Student: What is the target?

Tutor: It is an Acidiphilium protein containing an ABC-type transport auxiliary lipoprotein component domain, possibly only that domain. Its site is a strand beside a helical surface. All structures and binding effects here are computed, with none measured.

Student: The target sequence is MNRWLCLFGVALVLTGCAPTPTTYLTLAPMPGPTKPIASPPLAIAKVMMPAAIDRLYLTSATGQTTLHVADHARWAAPLDGEAQNTLADDLAQRLPDTTVLHPGDATPPRGTRLVSVNVTRFLPEHSQVVLNADWRIAARHHHRTIAAGRDHIVIPSADTPAARASAMSAALSHLADHMVARLNH

The starting 65-residue minibinder is DRNYAFRRDADGRIYLYQRRARKRAYARPFRLDGRDYYVFAFDLEEDGFPYGETRVYPAAEVEAA

In silico complex, binder last:
């Protein structure tokens, strides 16, 4: 009788030491104000990121020269690709009369404009997310600049991985608003 | 943050003052994950669309200031 209770007790102890599960994160597009511009197609190309933040695991700033890399929260796909696709979706929603091409689409139509983004900062920083980006929309022919900007966006965030990914998604949605604001100039 | 301060104009409207650039941005509502925030865009196009610098704060923090 007591041998079976001892074996059951040992099994309970072993099951109590389960490892901490990994949270897989994505970015999500967020709707914003539309601008019904009948523009040539936009192709989202190069999203450049610093290597320090273009990592599988969620990375946050803890000081001016210090980073924290999460142990149990990671991007489901590379962050630069997540940002590129999310930005394409955000722009498509805001520009109902403009075709927005995603990465890997076939040969773009004649007159397609190239959207290039250089991210210099895109991470949680204490109780906020910071996005710093330089961007340019250019005609493919002669690389003529149609619109460009240098943007700094700060979103408050709770300290959970999900809240940080949500705030990072909101930062990209505001970047899309900034791009749309300048597209016809 | 010492670079930013919440202030009110003569009409009682809340704005965020940026000391280094000597700019102000007026509050606009924003919701995220069912919570209320204010958006402060320091640079606006002629048609009112934002660009440049945008900062977002919880509505309760702004209203308490």
């Amino acid at each position: 009788m007591n041998r079976w209770l001892c074996l059951f007790g040992v099994a309970l102890v072993l099951t109590g030491c389960a490892p901490t599960p990994t949270t897989y994160l994505t970015l999500a597009p967020m709707p914003g104000p539309t601008k019904p511009i009948a523009s040539p197609p936009l192709a989202i190309a190069k999203v450049m990121m610093p290597a320090a933040i273009d990592r599988l695991y969620l990375t946050s700033a803890t000081g001016q020269t210090t980073l924290h890399v999460a142990d149990h929260a990671r991007w489901a796909a590379p962050l630069d690709g997540e940002a590129q696709n999310t930005l394409a979706d955000d722009l498509a929603q805001r520009l109902p009369d403009t075709t927005v091409l995603h990465p890997g689409d076939a040969t773009p139509p004649r007159g397609t404009r190239l959207v290039s983004v250089n991210v210099t900062r895109f991470l949680p920083e204490h109780s906020q997310v910071v996005l710093n980006a330089d961007w340019r929309i250019a005609a493919r022919h002669h690389h003529r600049t149609i619109a460009a900007g240098r943007d700094h966006i700060v979103i408050p965030s709770a300290d959970t991985p999900a809240a940080r990914a949500s705030a990072m998604s909101a930062a990209l949605s505001h970047l899309a608003d900034h791009m749309v604001a300048r597209l016809n100039h | 943050d010492r670079n930013y301060a919440f202030r009110r104009d003569a009409d009682g409207r809340i704005y965020l003052y940026q000391r280094r650039a000597r700019k102000r941005a007026y509050a606009r509502p924003f919701r995220l994950d069912g919570r209320d925030y204010y958006v402060f865009a320091f640079d606006l196009e002629e048609d009112g669309f934002p660009y440049g610098e945008t900062r977002v704060y919880p509505a309760a923090e702004v209203e308490a200031a």

How do they meet?

Tutor: The binder's sixth strand pairs with the target strand around His152 and Val154, while binder Phe30 and Leu32 rest against helical Ala170 of the target. Each round's substitutions are made in the binder and compared with the reference, the best design so far.

Student: What do Asp33Tyr and Tyr51Trp do?

Tutor: Together they are expected to hurt. Loop residue Asp33 hydrogen-bonds to target Ser166, and Tyr51, on the sixth strand, lies against target His178 and Arg182. Larger rings might crowd either spot, but the variant has no reliable placement to inspect.

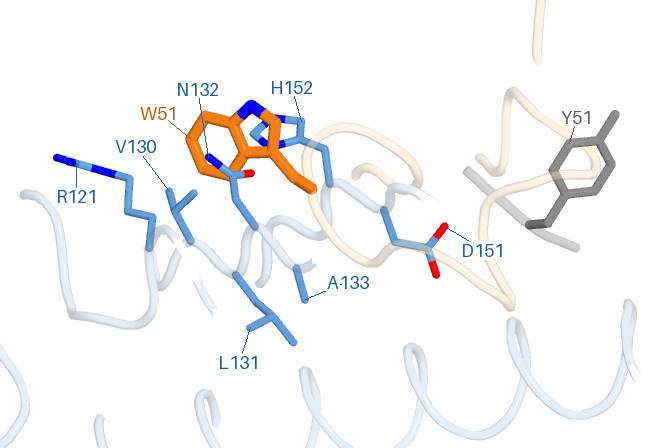
Tyr51Trp is overlaid on the earlier pose near target Asp151 and His152, with the old side chain gray, the new orange and target residues blue. These views use one predicted model apiece and draw its polar contacts as dashes; the description keeps to bonds found in a majority of the models.

Student: And Leu32Met with Asp33Asn?

Tutor: That scores below the reference. Leu32, on the fourth strand, contacts target Met30 and Ala170. Methionine is more flexible and asparagine removes a charge, but the pose is too uncertain to blame either.

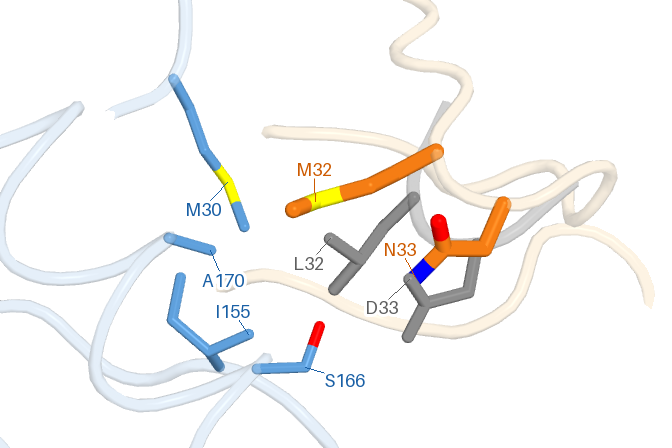
Leu32Met and Asp33Asn are overlaid on the earlier pose beside target Met30, Ser166 and Ala170.

Student: What about Phe49Glu?

Tutor: It is far superior by the score and becomes the reference. Phe49, on the sixth strand, lay against target Pro33, Lys35 and Ala181, whereas glutamate makes no lasting contact. The binder shifts: its Arg28 forms a salt bridge with target Asp177, and its Asp43 engages target His178 and Arg182. Binder Glu45, Asp47 and Pro50 lose contacts with target Ala181, Lys35 and His178, respectively. Perhaps the ring was holding a less favorable alignment.

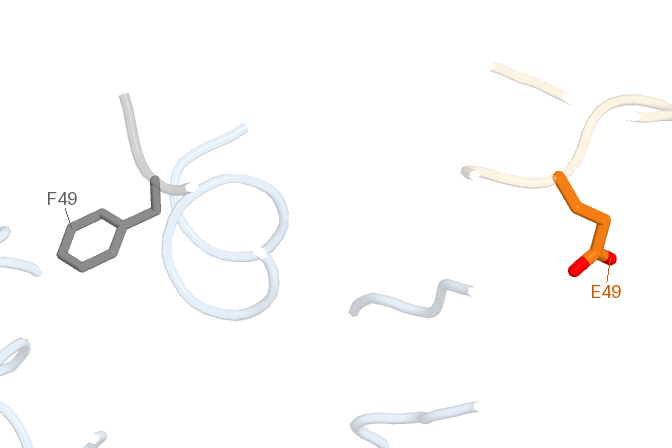
Phe49Glu is shown with the old binder overlaid on the new pose and no target residue close enough to draw.

Student: How do Pro50Thr and Val56Phe fare?

Tutor: They score level with the reference, which stays. Threonine loses Pro50's backbone hydrogen bond to target Arg150 and its contact with Arg182. Further along that strand, Val56 touches target Ile155 and Pro156, while phenylalanine reaches Ile153, Ile155 and His174. Gains and losses may cancel.

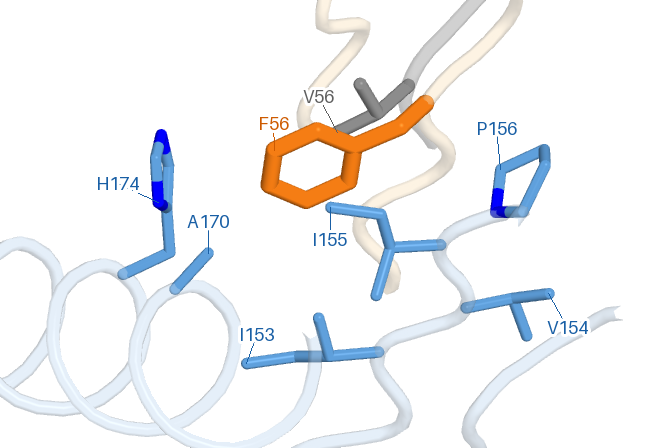
Val56Phe is shown among target Ile153, Ile155, Pro156 and His174.

Student: What happens with Leu32Thr and Val39Phe?

Tutor: These are expected to hurt greatly. Leu32 covers target Met30, Ser166 and Ala170, and Val39, on the fifth strand, meets target His174. Threonine offers less nonpolar surface and phenylalanine needs more room. Either could matter, but no trustworthy pose emerges.

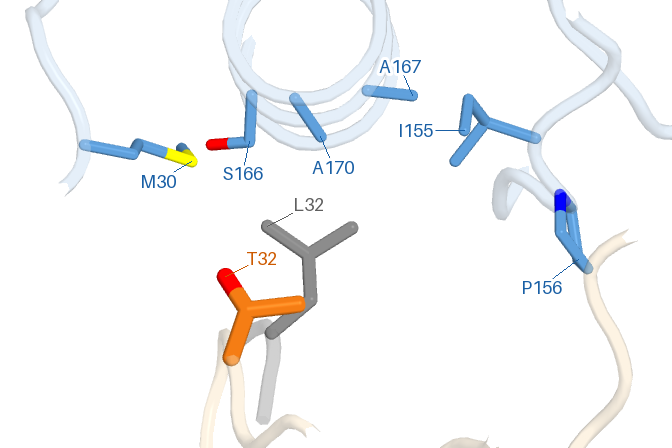
Leu32Thr is overlaid on the earlier pose near target Met30, Ser166 and Ala170.

Student: And Arg28Ile with Tyr51Phe?

Tutor: The pair scores far below the reference. Isoleucine cannot make the salt bridge from the fourth strand to target Asp177. Phenylalanine removes the hydroxyl from Tyr51, which now sits against target Arg150 and His152. The variant's placement is uncertain, and so is the cause.

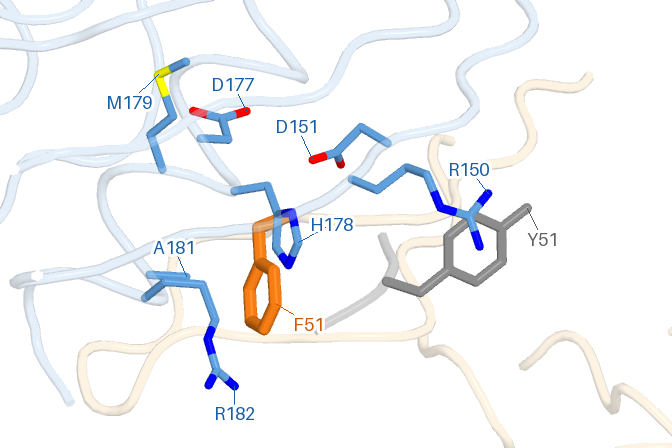
Tyr51Phe is overlaid on the earlier pose near target Arg150, Asp151 and His178.

Student: What does Pro50Glu do?

Tutor: It is inferior by the score. Glutamate keeps the contact with target Arg182 and adds a salt bridge there, but the backbone hydrogen bond to Arg150 disappears. Threonine also lost that bond, in a pair that scored level, so this loss may not be the whole explanation.

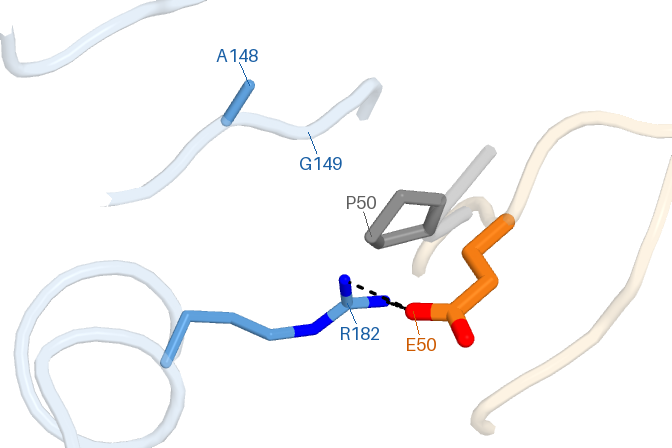
Pro50Glu is shown beside target Ala148, Gly149 and Arg182.

Student: How about Glu46Ile?

Tutor: The score is essentially unchanged, so the reference stays. Glu46, on the fifth strand, forms a salt bridge with target Arg150, and isoleucine makes no persistent contact. That bridge seems dispensable, perhaps because water competes for surface charges.

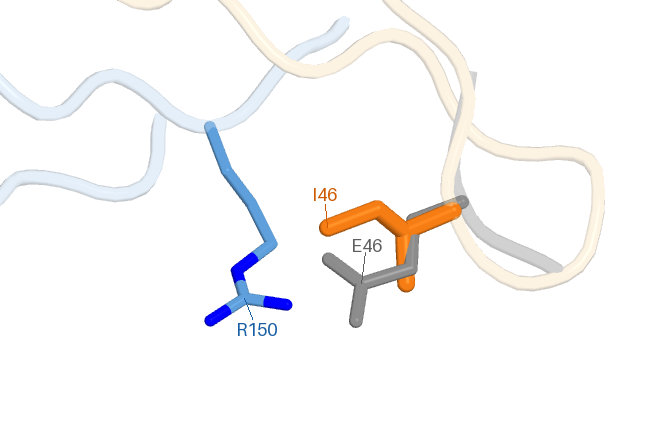
Glu46Ile is shown near target Arg150.

Student: And Gln18Ser with Glu45Ile?

Tutor: This pair scores above the reference and replaces it. Neither position, on the second and fifth strands, holds a steady target contact before or after, so contacts do not explain the gain. Isoleucine generally suits strands and might steady the fold, but neither substitution can be credited alone.

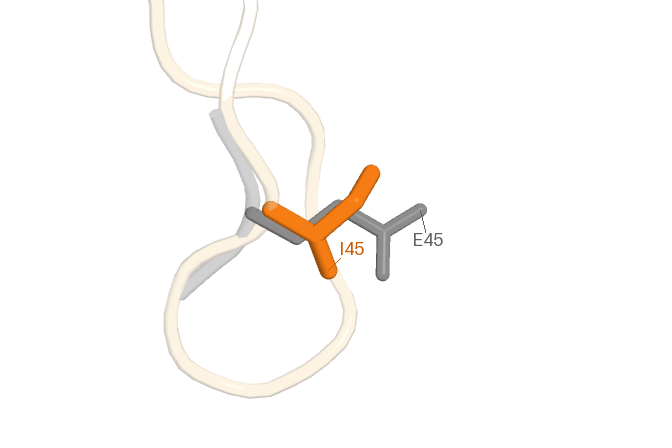
Glu45Ile is shown with no target residue close enough to draw.

Student: What comes of Glu49Gln?

Tutor: It is expected to make little difference and is not kept. Glutamate has no steady partner, and glutamine only grazes target Gly149 and Arg150. The negative charge therefore seems unnecessary here.

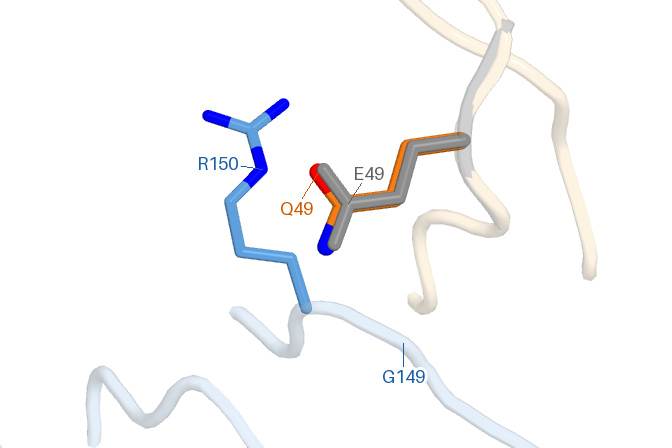
Glu49Gln is shown near target Gly149 and Arg150.

Student: What about Arg28Glu?

Tutor: It ties with the reference, which remains. The charge reversal removes the salt bridge to target Asp177, while binder Glu53 gains a hydrogen bond to target His152. Losing this bridge alone thus seems unlikely to explain the large drop with Arg28Ile and Tyr51Phe.

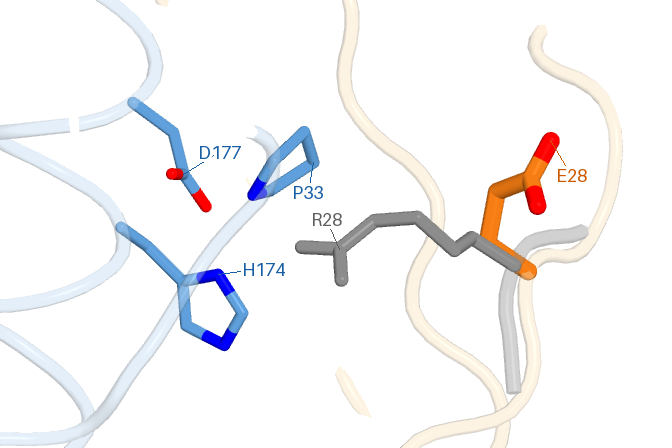
Arg28Glu is shown near target Pro33, His174 and Asp177.

Student: And Asp33Tyr with Glu53Gln?

Tutor: That combination is inferior by the score. Tyrosine trades the hydrogen bond to target Ser166 for packing against Ala162, Ala163 and Ser166. On the sixth strand, Gln53 only brushes target His152, where glutamate rested against it. Either change could be responsible.

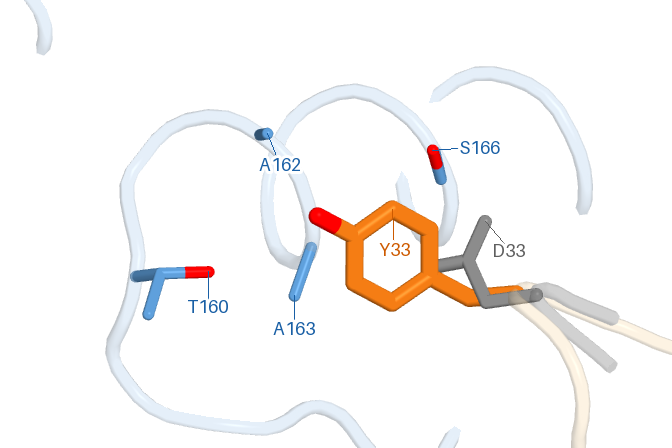
Asp33Tyr is shown beside target Ala162, Ala163 and Ser166.

Student: How does Asp43Leu fare?

Tutor: It scores about even and is not adopted. Leucine, on the fifth strand, still lies against target His178 but loses aspartate's hydrogen bond to it and the salt bridge to Arg182. A new hydrogen bond from binder Leu44's backbone to Arg182 may compensate.

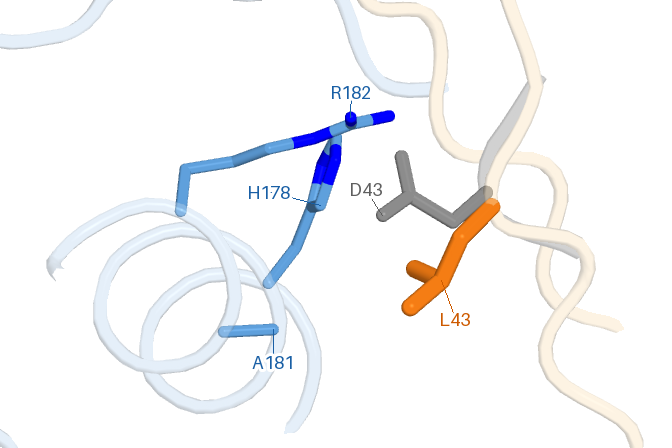
Asp43Leu is shown beside target His178, Ala181 and Arg182.

Student: And Arg55Phe?

Tutor: It is expected neither to help nor to hurt, leaving the reference in place. Both side chains reach target Val154 from the sixth strand. The ring also meets His152, but binder Glu53 loses its contact there, suggesting a simple exchange.

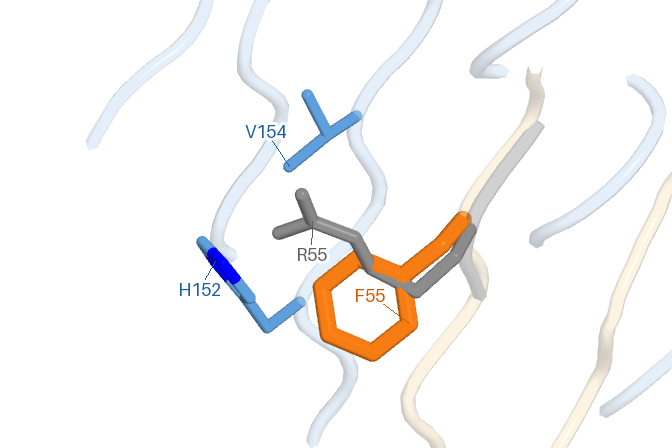
Arg55Phe is shown beside target His152 and Val154.

Student: What do Arg28Tyr and Asp33His do?

Tutor: The variant scores far below the reference. Tyrosine loses the bridge to target Asp177 and finds no steady partner. Histidine keeps a hydrogen bond to target Ser166 and adds contacts with Ala162 and Ala163. Since Arg28Glu lost the same bridge without penalty, these contacts do not readily explain the drop.

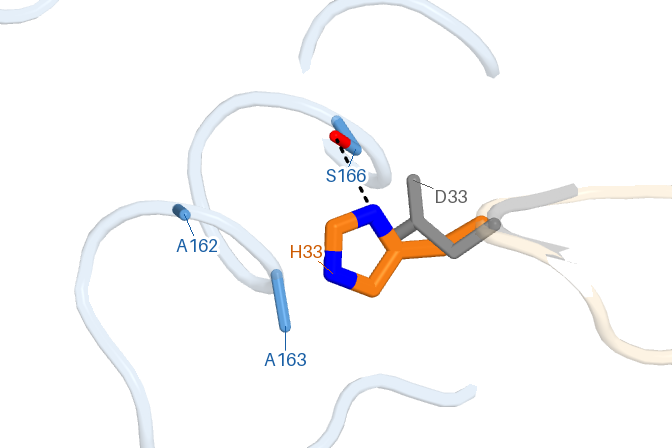
Asp33His is shown near target Ala162, Ala163 and Ser166.

Student: Which design is best overall?

Tutor: The one carrying Phe49Glu, Gln18Ser and Glu45Ile scores far above the start, with a confidently predicted interface. Its sequence is DRNYAFRRDADGRIYLYSRRARKRAYARPFRLDGRDYYVFAFDLIEDGEPYGETRVYPAAEVEAA

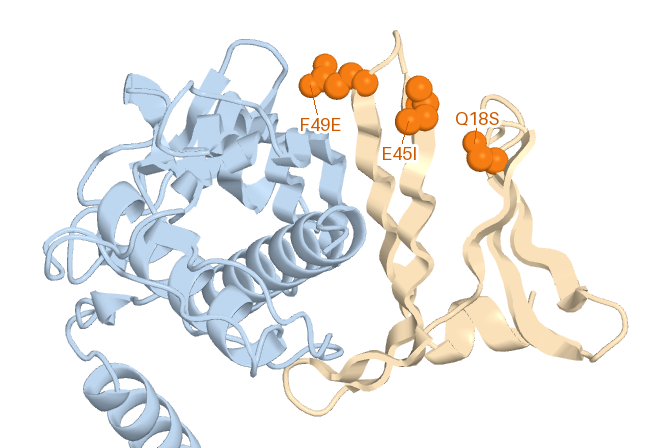
The final complex has the target in pale blue, the binder in pale orange and side chains differing from the start as orange spheres.

Student: What does this target want from a binder?

Tutor: The predictions favor a strand whose backbone pairs with target Arg150, His152 and Val154, here through binder Pro50, Gly52, Thr54 and Val56. Beside it, nonpolar Phe30, Leu32 and Val39 cover target Met30, Ala170 and His174, while Tyr37 meets target Pro156. Several of these positions never vary, so their support comes from the modelled contacts.

They also favor polar glutamate or glutamine over phenylalanine at binder position 49, the Ser18 and Ile45 pair, and proline over glutamate at 50. Keeping Leu32, Asp33, Val39 and Tyr51 looks prudent: every variant altering them scores lower, though always with two substitutions at once. Avoid chasing salt bridges, since those from binder positions 28, 43 and 46 can each go with little predicted cost.